The target is the cell shape determination protein CcmA from an unclassified Rhodobacter.

Target sequence: MINVDDSFTVLGTNVTFEANIKSKSGISIIGTLQGDVDATEISASAGSHVQGDIKALIAELHGSVTGNIHAGLVRVFPTAVIDGDIHCASLSVLPGSVLNGKIIIKGDPKEPAFA

Starting minibinder sequence: SYLKRERLYDENGDVFIEITIDDDGTVNILYLGDDPDRVTVLEFQMDDDGNVKIYDDDDDDGEPLLESTAADEDQ

Predicted complex (target, then binder):
Amino acid sequence: MINVDDSFTVLGTNVTFEANIKSKSGISIIGTLQGDVDATEISASAGSHVQGDIKALIAELHGSVTGNIHAGLVRVFPTAVIDGDIHCASLSVLPGSVLNGKIIIKGDPKEPAFA
Amino acid sequence: SYLKRERLYDENGDVFIEITIDDDGTVNILYLGDDPDRVTVLEFQMDDDGNVKIYDDDDDDGEPLLESTAADEDQ
Repeated sequence: MINVDDSFTVLGTNVTFEANIKSKSGISIIGTLQGDVDATEISASAGSHVQGDIKALIAELHGSVTGNIHAGLVRVFPTAVIDGDIHCASLSVLPGSVLNGKIIIKGDPKEPAFA
Repeated sequence: SYLKRERLYDENGDVFIEITIDDDGTVNILYLGDDPDRVTVLEFQMDDDGNVKIYDDDDDDGEPLLESTAADEDQ
């Protein structure tokens, strides 16, 4: 699928992108992504939609996510709608957001590899 | 405009989760433990008015662990 060594931006509010994306650094999602995302930092803009799982160290979510989130730190902003479970060590939920799922709080990864 | 804080303690009396609500209504949940095997499942509810209730998933009909505003419920 798509493998990016540097920061990568998914552009276009009217674009649907069907792929799994992996980045060694940051991904910024503005449009619609159907697939999984694995990056150090993930930012989903207001109006974006991710249909798939998110894996990150830091996830900042202003848009909608349908799928499960695994990150060290998750920030859920007022415009966000999360439909799935959140796995993290640190969670911030701003008022106005919608979370439909369970929150699984766990410490530093004792599970260093999920293939 | 008010800070709330709740701490969860393990069987040794050590804190392993801290839940705070900031003045602007932001809910923060932080793992503070050092047990790599501990997993805590919470249910998070927020209504249209910004009232927040956080439940332990294992407690089907128990009291919330924390709530941010008065919901005119039981005392």

All structures and changes in binding described here come from computation, not experiment.

## Step 1: T26L, D37F, V41A

Together, T26L, D37F and V41A are computed to be strongly unfavorable. Binder Val41, on strand 4, lies against target Lys102 and Ile104, whereas alanine only grazes Ile103 and Ile104. On strand 3, Leu26 keeps threonine's contact with target Leu94 and adds Ser92. Loop position 37 has no persistent contact in either form. Lost nonpolar coverage at 41 is a plausible cause, though it is not isolated. The starting design remains the current lead.

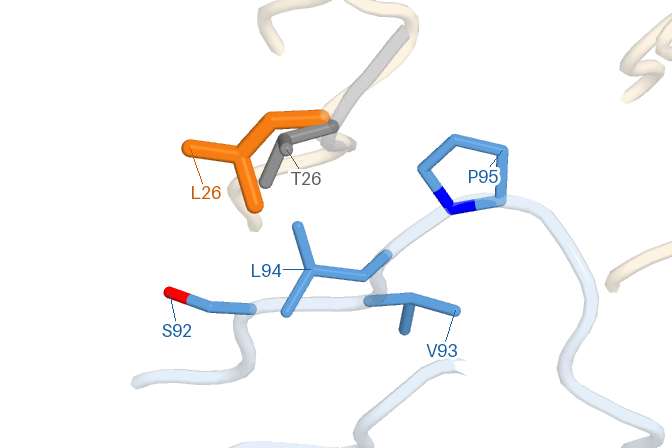
T26L beside target Ser92, Val93, Leu94 and Pro95, with the old side chain gray, the new one orange and target residues blue. The close-ups each come from a single predicted structure, whose polar contacts are dashed; a bond that most other predictions lack is treated as absent in the text.

## Step 2: I21V, L30N

The design carrying I21V and L30N is expected to be a stronger binder. On strand 3, binder Leu30 simply rests against target Ser90, while asparagine forms a hydrogen bond with it. An amide plausibly suits this small polar neighbor better than a hydrocarbon does. Position 21, on strand 2, stays off the interface, although an indirect contribution is possible. Both swaps are carried forward in the current lead.

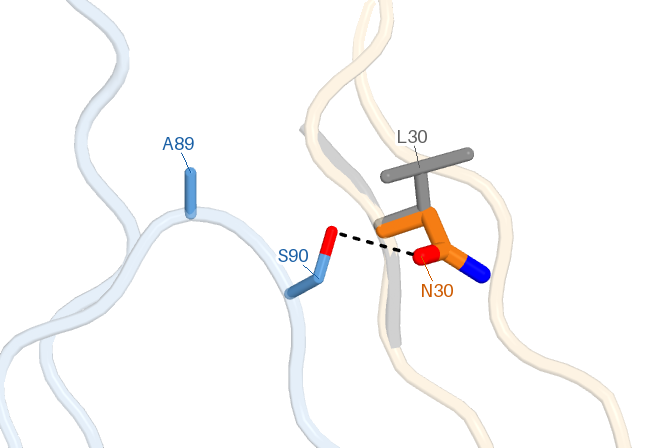
L30N with target Ala89 and Ser90.

## Step 3: N30Y, L42E, F44M

Combining N30Y, L42E and F44M is expected to hurt severely. The variant cannot be placed reliably on the target, so only the old contacts are informative. Binder Asn30 hydrogen-bonds to target Ser90, the Leu42 backbone pairs with Ile103, and Phe44 covers Val93, Leu99 and Ile103. A charge beside these hydrophobic residues may be costly, as may losing the ring or the amide. The current lead is retained.

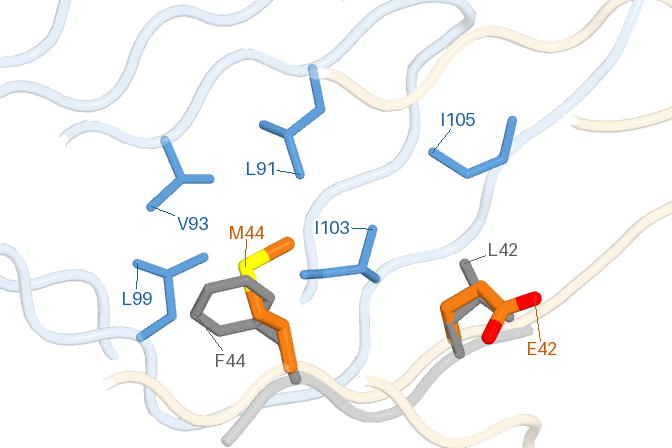
F44M and L42E near target Leu91, Val93, Leu99, Ile103 and Ile105.

## Step 4: I17V, I29V, P36G

With I17V, I29V and P36G, predicted binding is essentially unchanged. On strand 2, Val17 only brushes target Ile105, which isoleucine contacts more fully. Val29 preserves the backbone hydrogen bond to target Leu91 and the packing against Leu91 and Ile105. Loop position 36 stays marginal, near Gly107. Meanwhile, binder Phe44 gains target Leu91, and Met46 gains Val93 and Ser97, perhaps compensating for the smaller side chains. None of the swaps is kept.

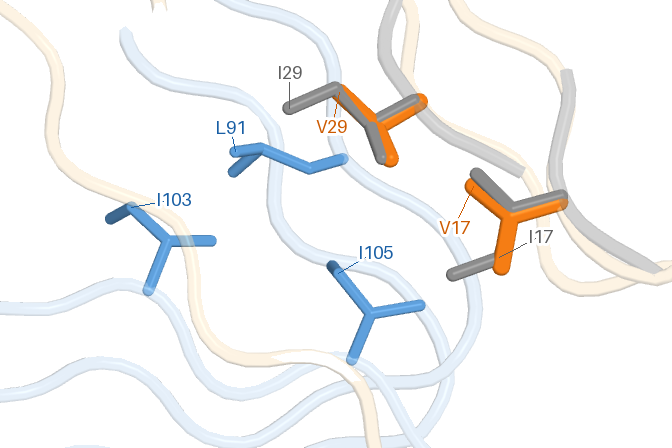
I29V and I17V with target Leu91, Ile103 and Ile105.

## Step 5: I29T, Y31R, P36D

The set I29T, Y31R and P36D is computed to be unfavorable. Thr29 keeps the backbone bond and the Ile105 contact, but its side chain no longer engages target Leu91. Threonine resembles valine in shape, so its hydroxyl may be a poor match for this nonpolar spot. Arg31 reproduces tyrosine's contacts with target Ala89, Ile105, Lys106 and Gly107, and Asp36 sits more closely against Gly107. Although binder Phe44 picks up target Leu91 and Met46 picks up Val93 and Leu99, the current lead stands.

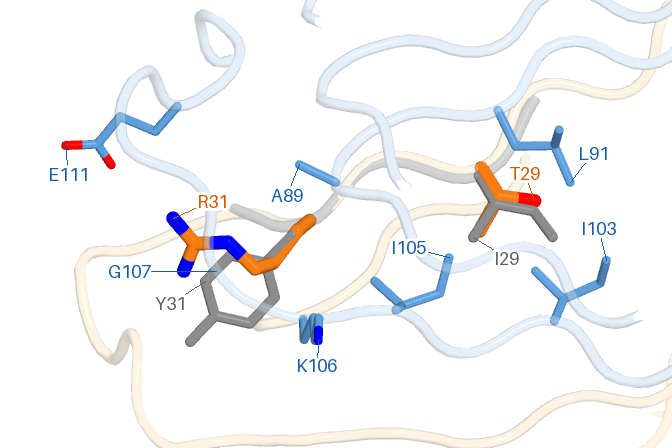
Y31R and I29T among target Ala89, Leu91, Ile103, Ile105, Lys106 and Gly107.

## Step 6: R38N, L42I, F44I

Introducing R38N, L42I and F44I gives what is expected to be a weaker binder. Ile44 still meets target Ile103 but loses Val93 and Leu99, suggesting that it cannot span the patch covered by the phenyl ring. Binder Met46 gains a contact with Val93. Ile42 maintains the backbone bond to target Ile103, and loop position 38 remains peripheral. The reduced reach at 44 is the most visible loss, and the swaps are set aside.

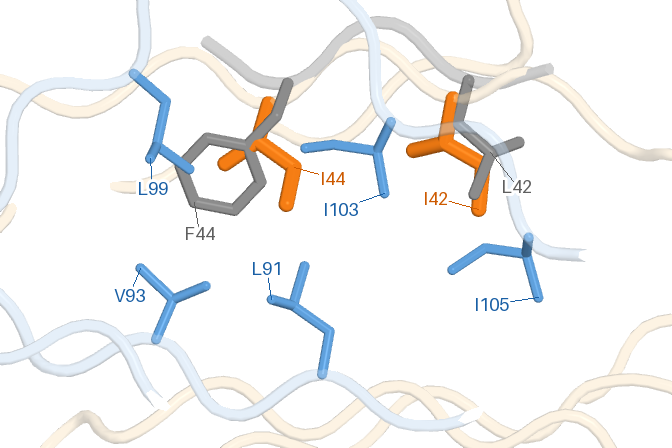
F44I and L42I with target Leu91, Val93, Leu99, Ile103 and Ile105.

## Step 7: G25I, T40L, V41E

G25I, T40L and V41E are jointly expected to hurt a great deal. The contacts do not explain this. Ile25 rests on target Pro95, which glycine only skims, and Leu40 retains the backbone bond to Ile105. Glu41 forms a salt bridge with target Lys102 while still contacting Ile104. An exposed ion pair may not repay the loss of valine's nonpolar surface, or replacing glycine may strain the start of strand 3. The current lead is unchanged.

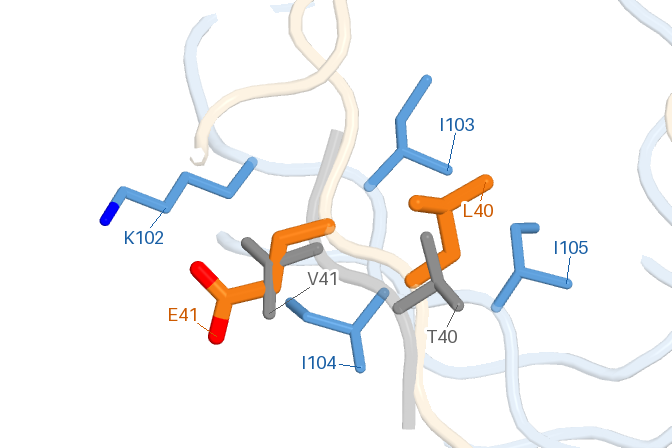
V41E and T40L alongside target Lys102, Ile103, Ile104 and Ile105.

## Step 8: G25A, L42D

The pair G25A and L42D is computed to be highly unfavorable. No dependable binding arrangement emerges. In the current lead, Gly25 lies at the fringe of target Val93 and Pro95, and Leu42 shares a backbone hydrogen bond with Ile103. Aspartate is a poor strand former and, like glutamate in step 3, brings charge to a hydrophobic region. However, this is also another loss involving Gly25, so either swap could be responsible. Neither is adopted.

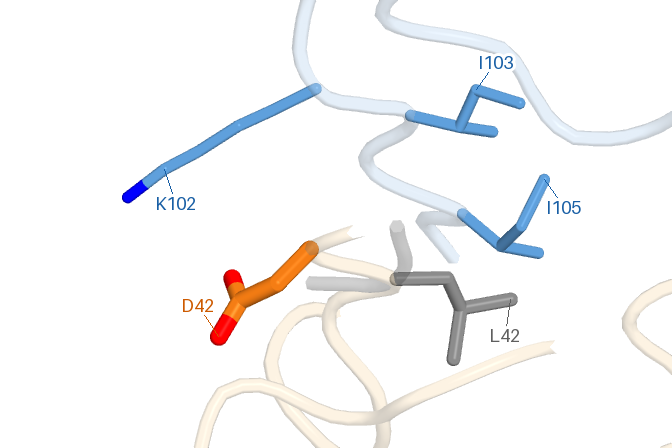
L42D near target Lys102, Ile103 and Ile105.

## Step 9: I17P, D35R, F44D

A much weaker binder is expected from I17P, D35R and F44D. The modelled complex is too uncertain to assign new contacts. Aspartate replaces the ring that covers target Val93, Leu99 and Ile103, and burying a carboxylate there would probably be expensive. Proline removes the isoleucine that meets target Ile105 and may disrupt binder strand 2. Loop residue Asp35 has only a glancing contact with Gly107 to lose. The current lead stays.

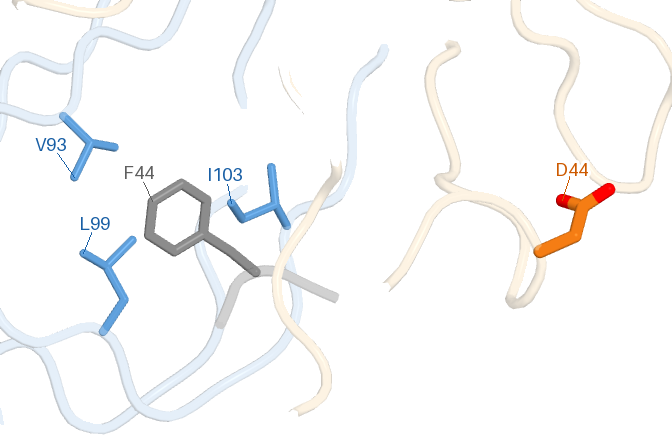
F44D, with the variant overlaid on the earlier design's pose, beside target Val93, Leu99 and Ile103.

## Step 10: T26N, I29R

Making T26N and I29R together is expected to hurt badly. The binder's position on the target becomes uncertain. Both sites lie on strand 3, where Thr26 contacts target Leu94 and Ile29 nestles against Leu91 and Ile105. A long, charged arginine seems ill suited to that compact hydrophobic site, while asparagine gives up threonine's methyl group and preference for strands. Both swaps are dropped.

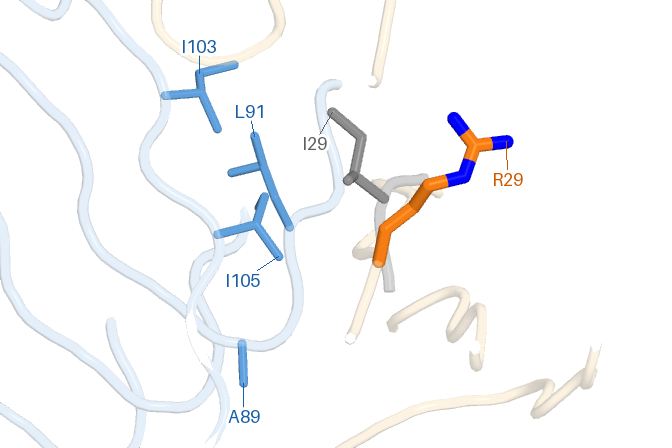
I29R, with the variant superimposed on the earlier design's pose, near target Ala89, Leu91, Ile103 and Ile105.

## Step 11: D57L, L65I, S68Y

The combination of D57L, L65I and S68Y is computed to be favorable. Binder Asp57, in a loop, touches target Lys102 and forms a salt bridge with it. Leucine gives up the ion pair but keeps the contact, possibly lying along the lysine's aliphatic stem. Positions 65 and 68, on strand 6, make no lasting target contact before or after and could act through the binder's fold. The gain cannot be assigned to one swap, but the salt bridge appears dispensable. All three enter the current lead.

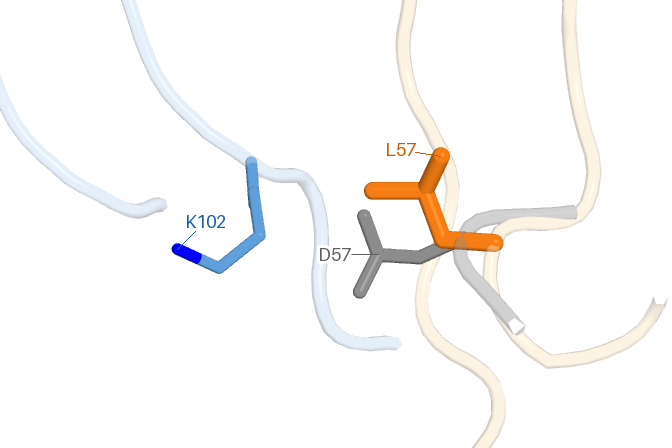
D57L with target Lys102.

## Step 12: L66F, T69N

L66F with T69N is computed to be roughly neutral. Neither position 66 on strand 6 nor position 69 in the following loop engages the target consistently, with the old or the new side chain. That separation from the interface fits the lack of effect, and the swaps are not retained.

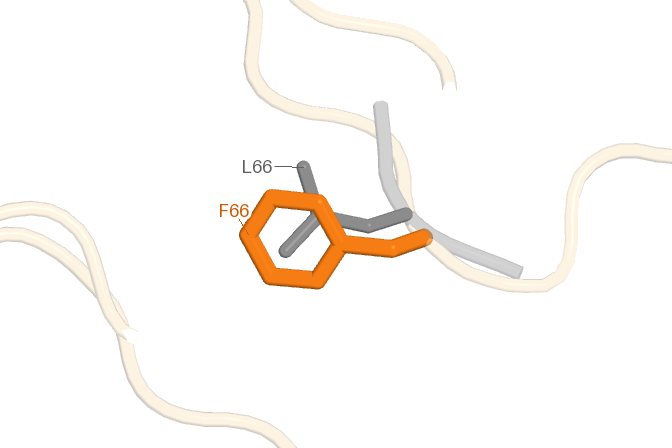
L66F, with no target residue close enough to be drawn.

## Step 13: V27L, Y31S

The V27L and Y31S variant is expected to be a weaker binder. Ser31 keeps the backbone bond and contact with target Ala89 and adds a hydrogen bond to the Gly107 backbone, but loses tyrosine's packing against Ile105, Lys106 and Gly107. Leu27 retains its backbone bond to target Val93 and adds side-chain contact there, while binder Met46 loses Pro95. The new interactions seem not to make up for the lost surface, and the current lead holds.

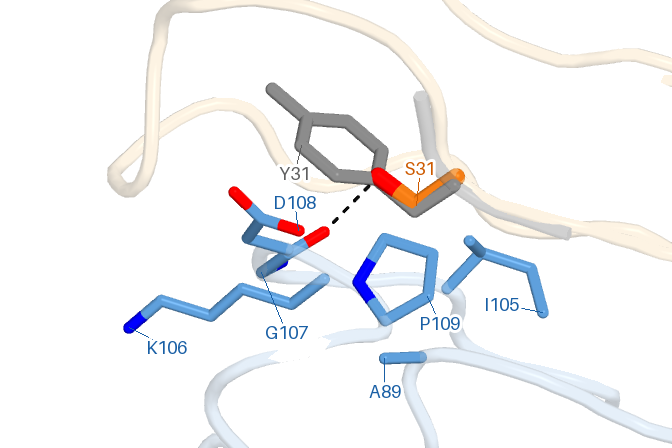
Y31S with target Ala89, Ile105, Lys106, Gly107, Asp108 and Pro109.

## Step 14: I29R, L42E, F44Y

Applied together, I29R, L42E and F44Y are computed to be very unfavorable. The prediction yields no trustworthy complex. Binder Ile29, Leu42 and Phe44 ordinarily meet target Leu91, Val93, Leu99, Ile103 and Ile105, and the swaps bring charges and a hydroxyl to this nonpolar surface. Arg29 and Glu42 each appear in an earlier large loss, so little can be concluded about tyrosine itself. Nothing is carried forward.

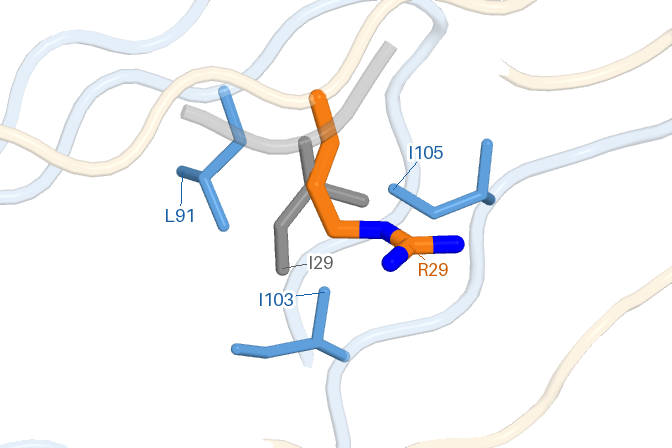
I29R near target Leu91, Ile103 and Ile105.

## Step 15: L66F, E73A

Pairing L66F with E73A is expected to make little difference. Position 66 again stays clear of the target, as does position 73 in the binder's C-terminal tail. Together with step 12, this suggests that position 66 tolerates either hydrophobic residue. The current lead is kept as it is.

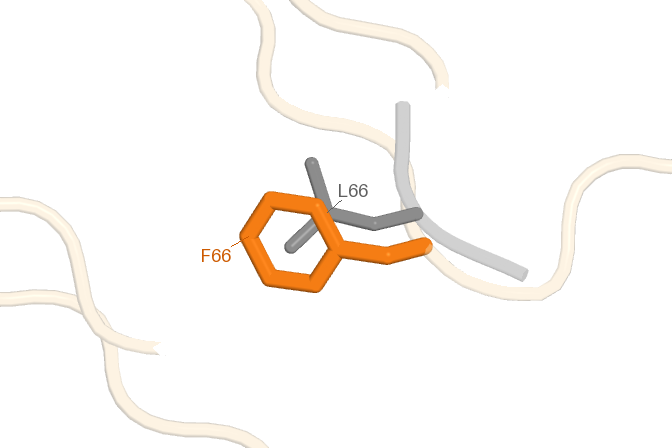
L66F, with no target residue near enough to appear.

## Step 16: I29L, Y31F, M46W

I29L, Y31F and M46W produce what is expected to be a far weaker binder. The contacts offer no clear reason. Leu29 and Phe31 keep the backbone bonds and packing partners of their predecessors, and Trp46, on strand 4, adds target Val93 to methionine's contact with Pro95. Leucine's different branching, the missing tyrosine hydroxyl or crowding by the indole could each matter. The swaps are discarded.

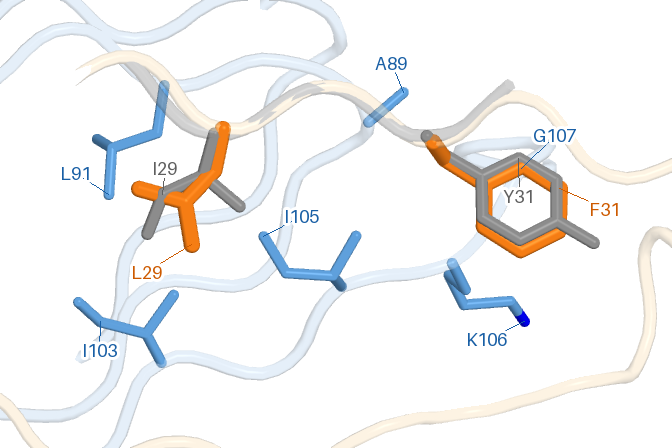
Y31F and I29L among target Ala89, Leu91, Ile103, Ile105, Lys106 and Gly107.

## Resulting design

The best design is the one from step 11, which differs from the start by I21V, L30N, D57L, L65I and S68Y. It is expected to be a much stronger binder than the starting sequence, and its interface is modelled with confidence.

Final sequence: SYLKRERLYDENGDVFIEITVDDDGTVNINYLGDDPDRVTVLEFQMDDDGNVKIYDLDDDDGEPILEYTAADEDQ

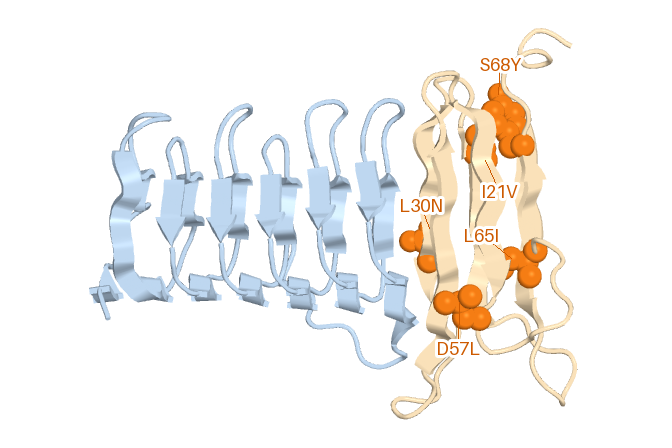
The whole final complex, with the target pale blue, the binder pale orange and side chains that differ from the start as orange spheres.

## What the predictions favor

The predictions favor a binder that pairs its backbone with two target strands. Binder Val27, Ile29 and Tyr31 hydrogen-bond to target Val93, Leu91 and Ala89, while Thr40 and Leu42 do so with Ile105 and Ile103.

The side chains along these strands are mostly hydrophobic. Position 29 suits isoleucine, or apparently valine, against target Leu91 and Ile105, with binder Ile17 also supporting Ile105. Phenylalanine at 44 spans Val93, Leu99 and Ile103, and tyrosine at 31 reaches from Ala89 to Gly107. Leucine is preferred at 42, valine at 41 against Lys102 and Ile104, and methionine at 46 against Pro95. Threonine at 26 covers Leu94. Polar groups fit at the target's serines, with binder Asn28 bonding to Ser92 and Asn30 to Ser90. Leucine at 57 can accompany Lys102 without a salt bridge.

The clearest thing to avoid is charge at binder positions 29, 42 and 44, since every such variant loses its reliable placement. Smaller side chains at 31, 41 and 44, and replacements for Gly25, also accompany predicted losses. Because the swaps always come in groups, these preferences are inferences. An added contact or ion pair is not enough by itself to signal better predicted binding.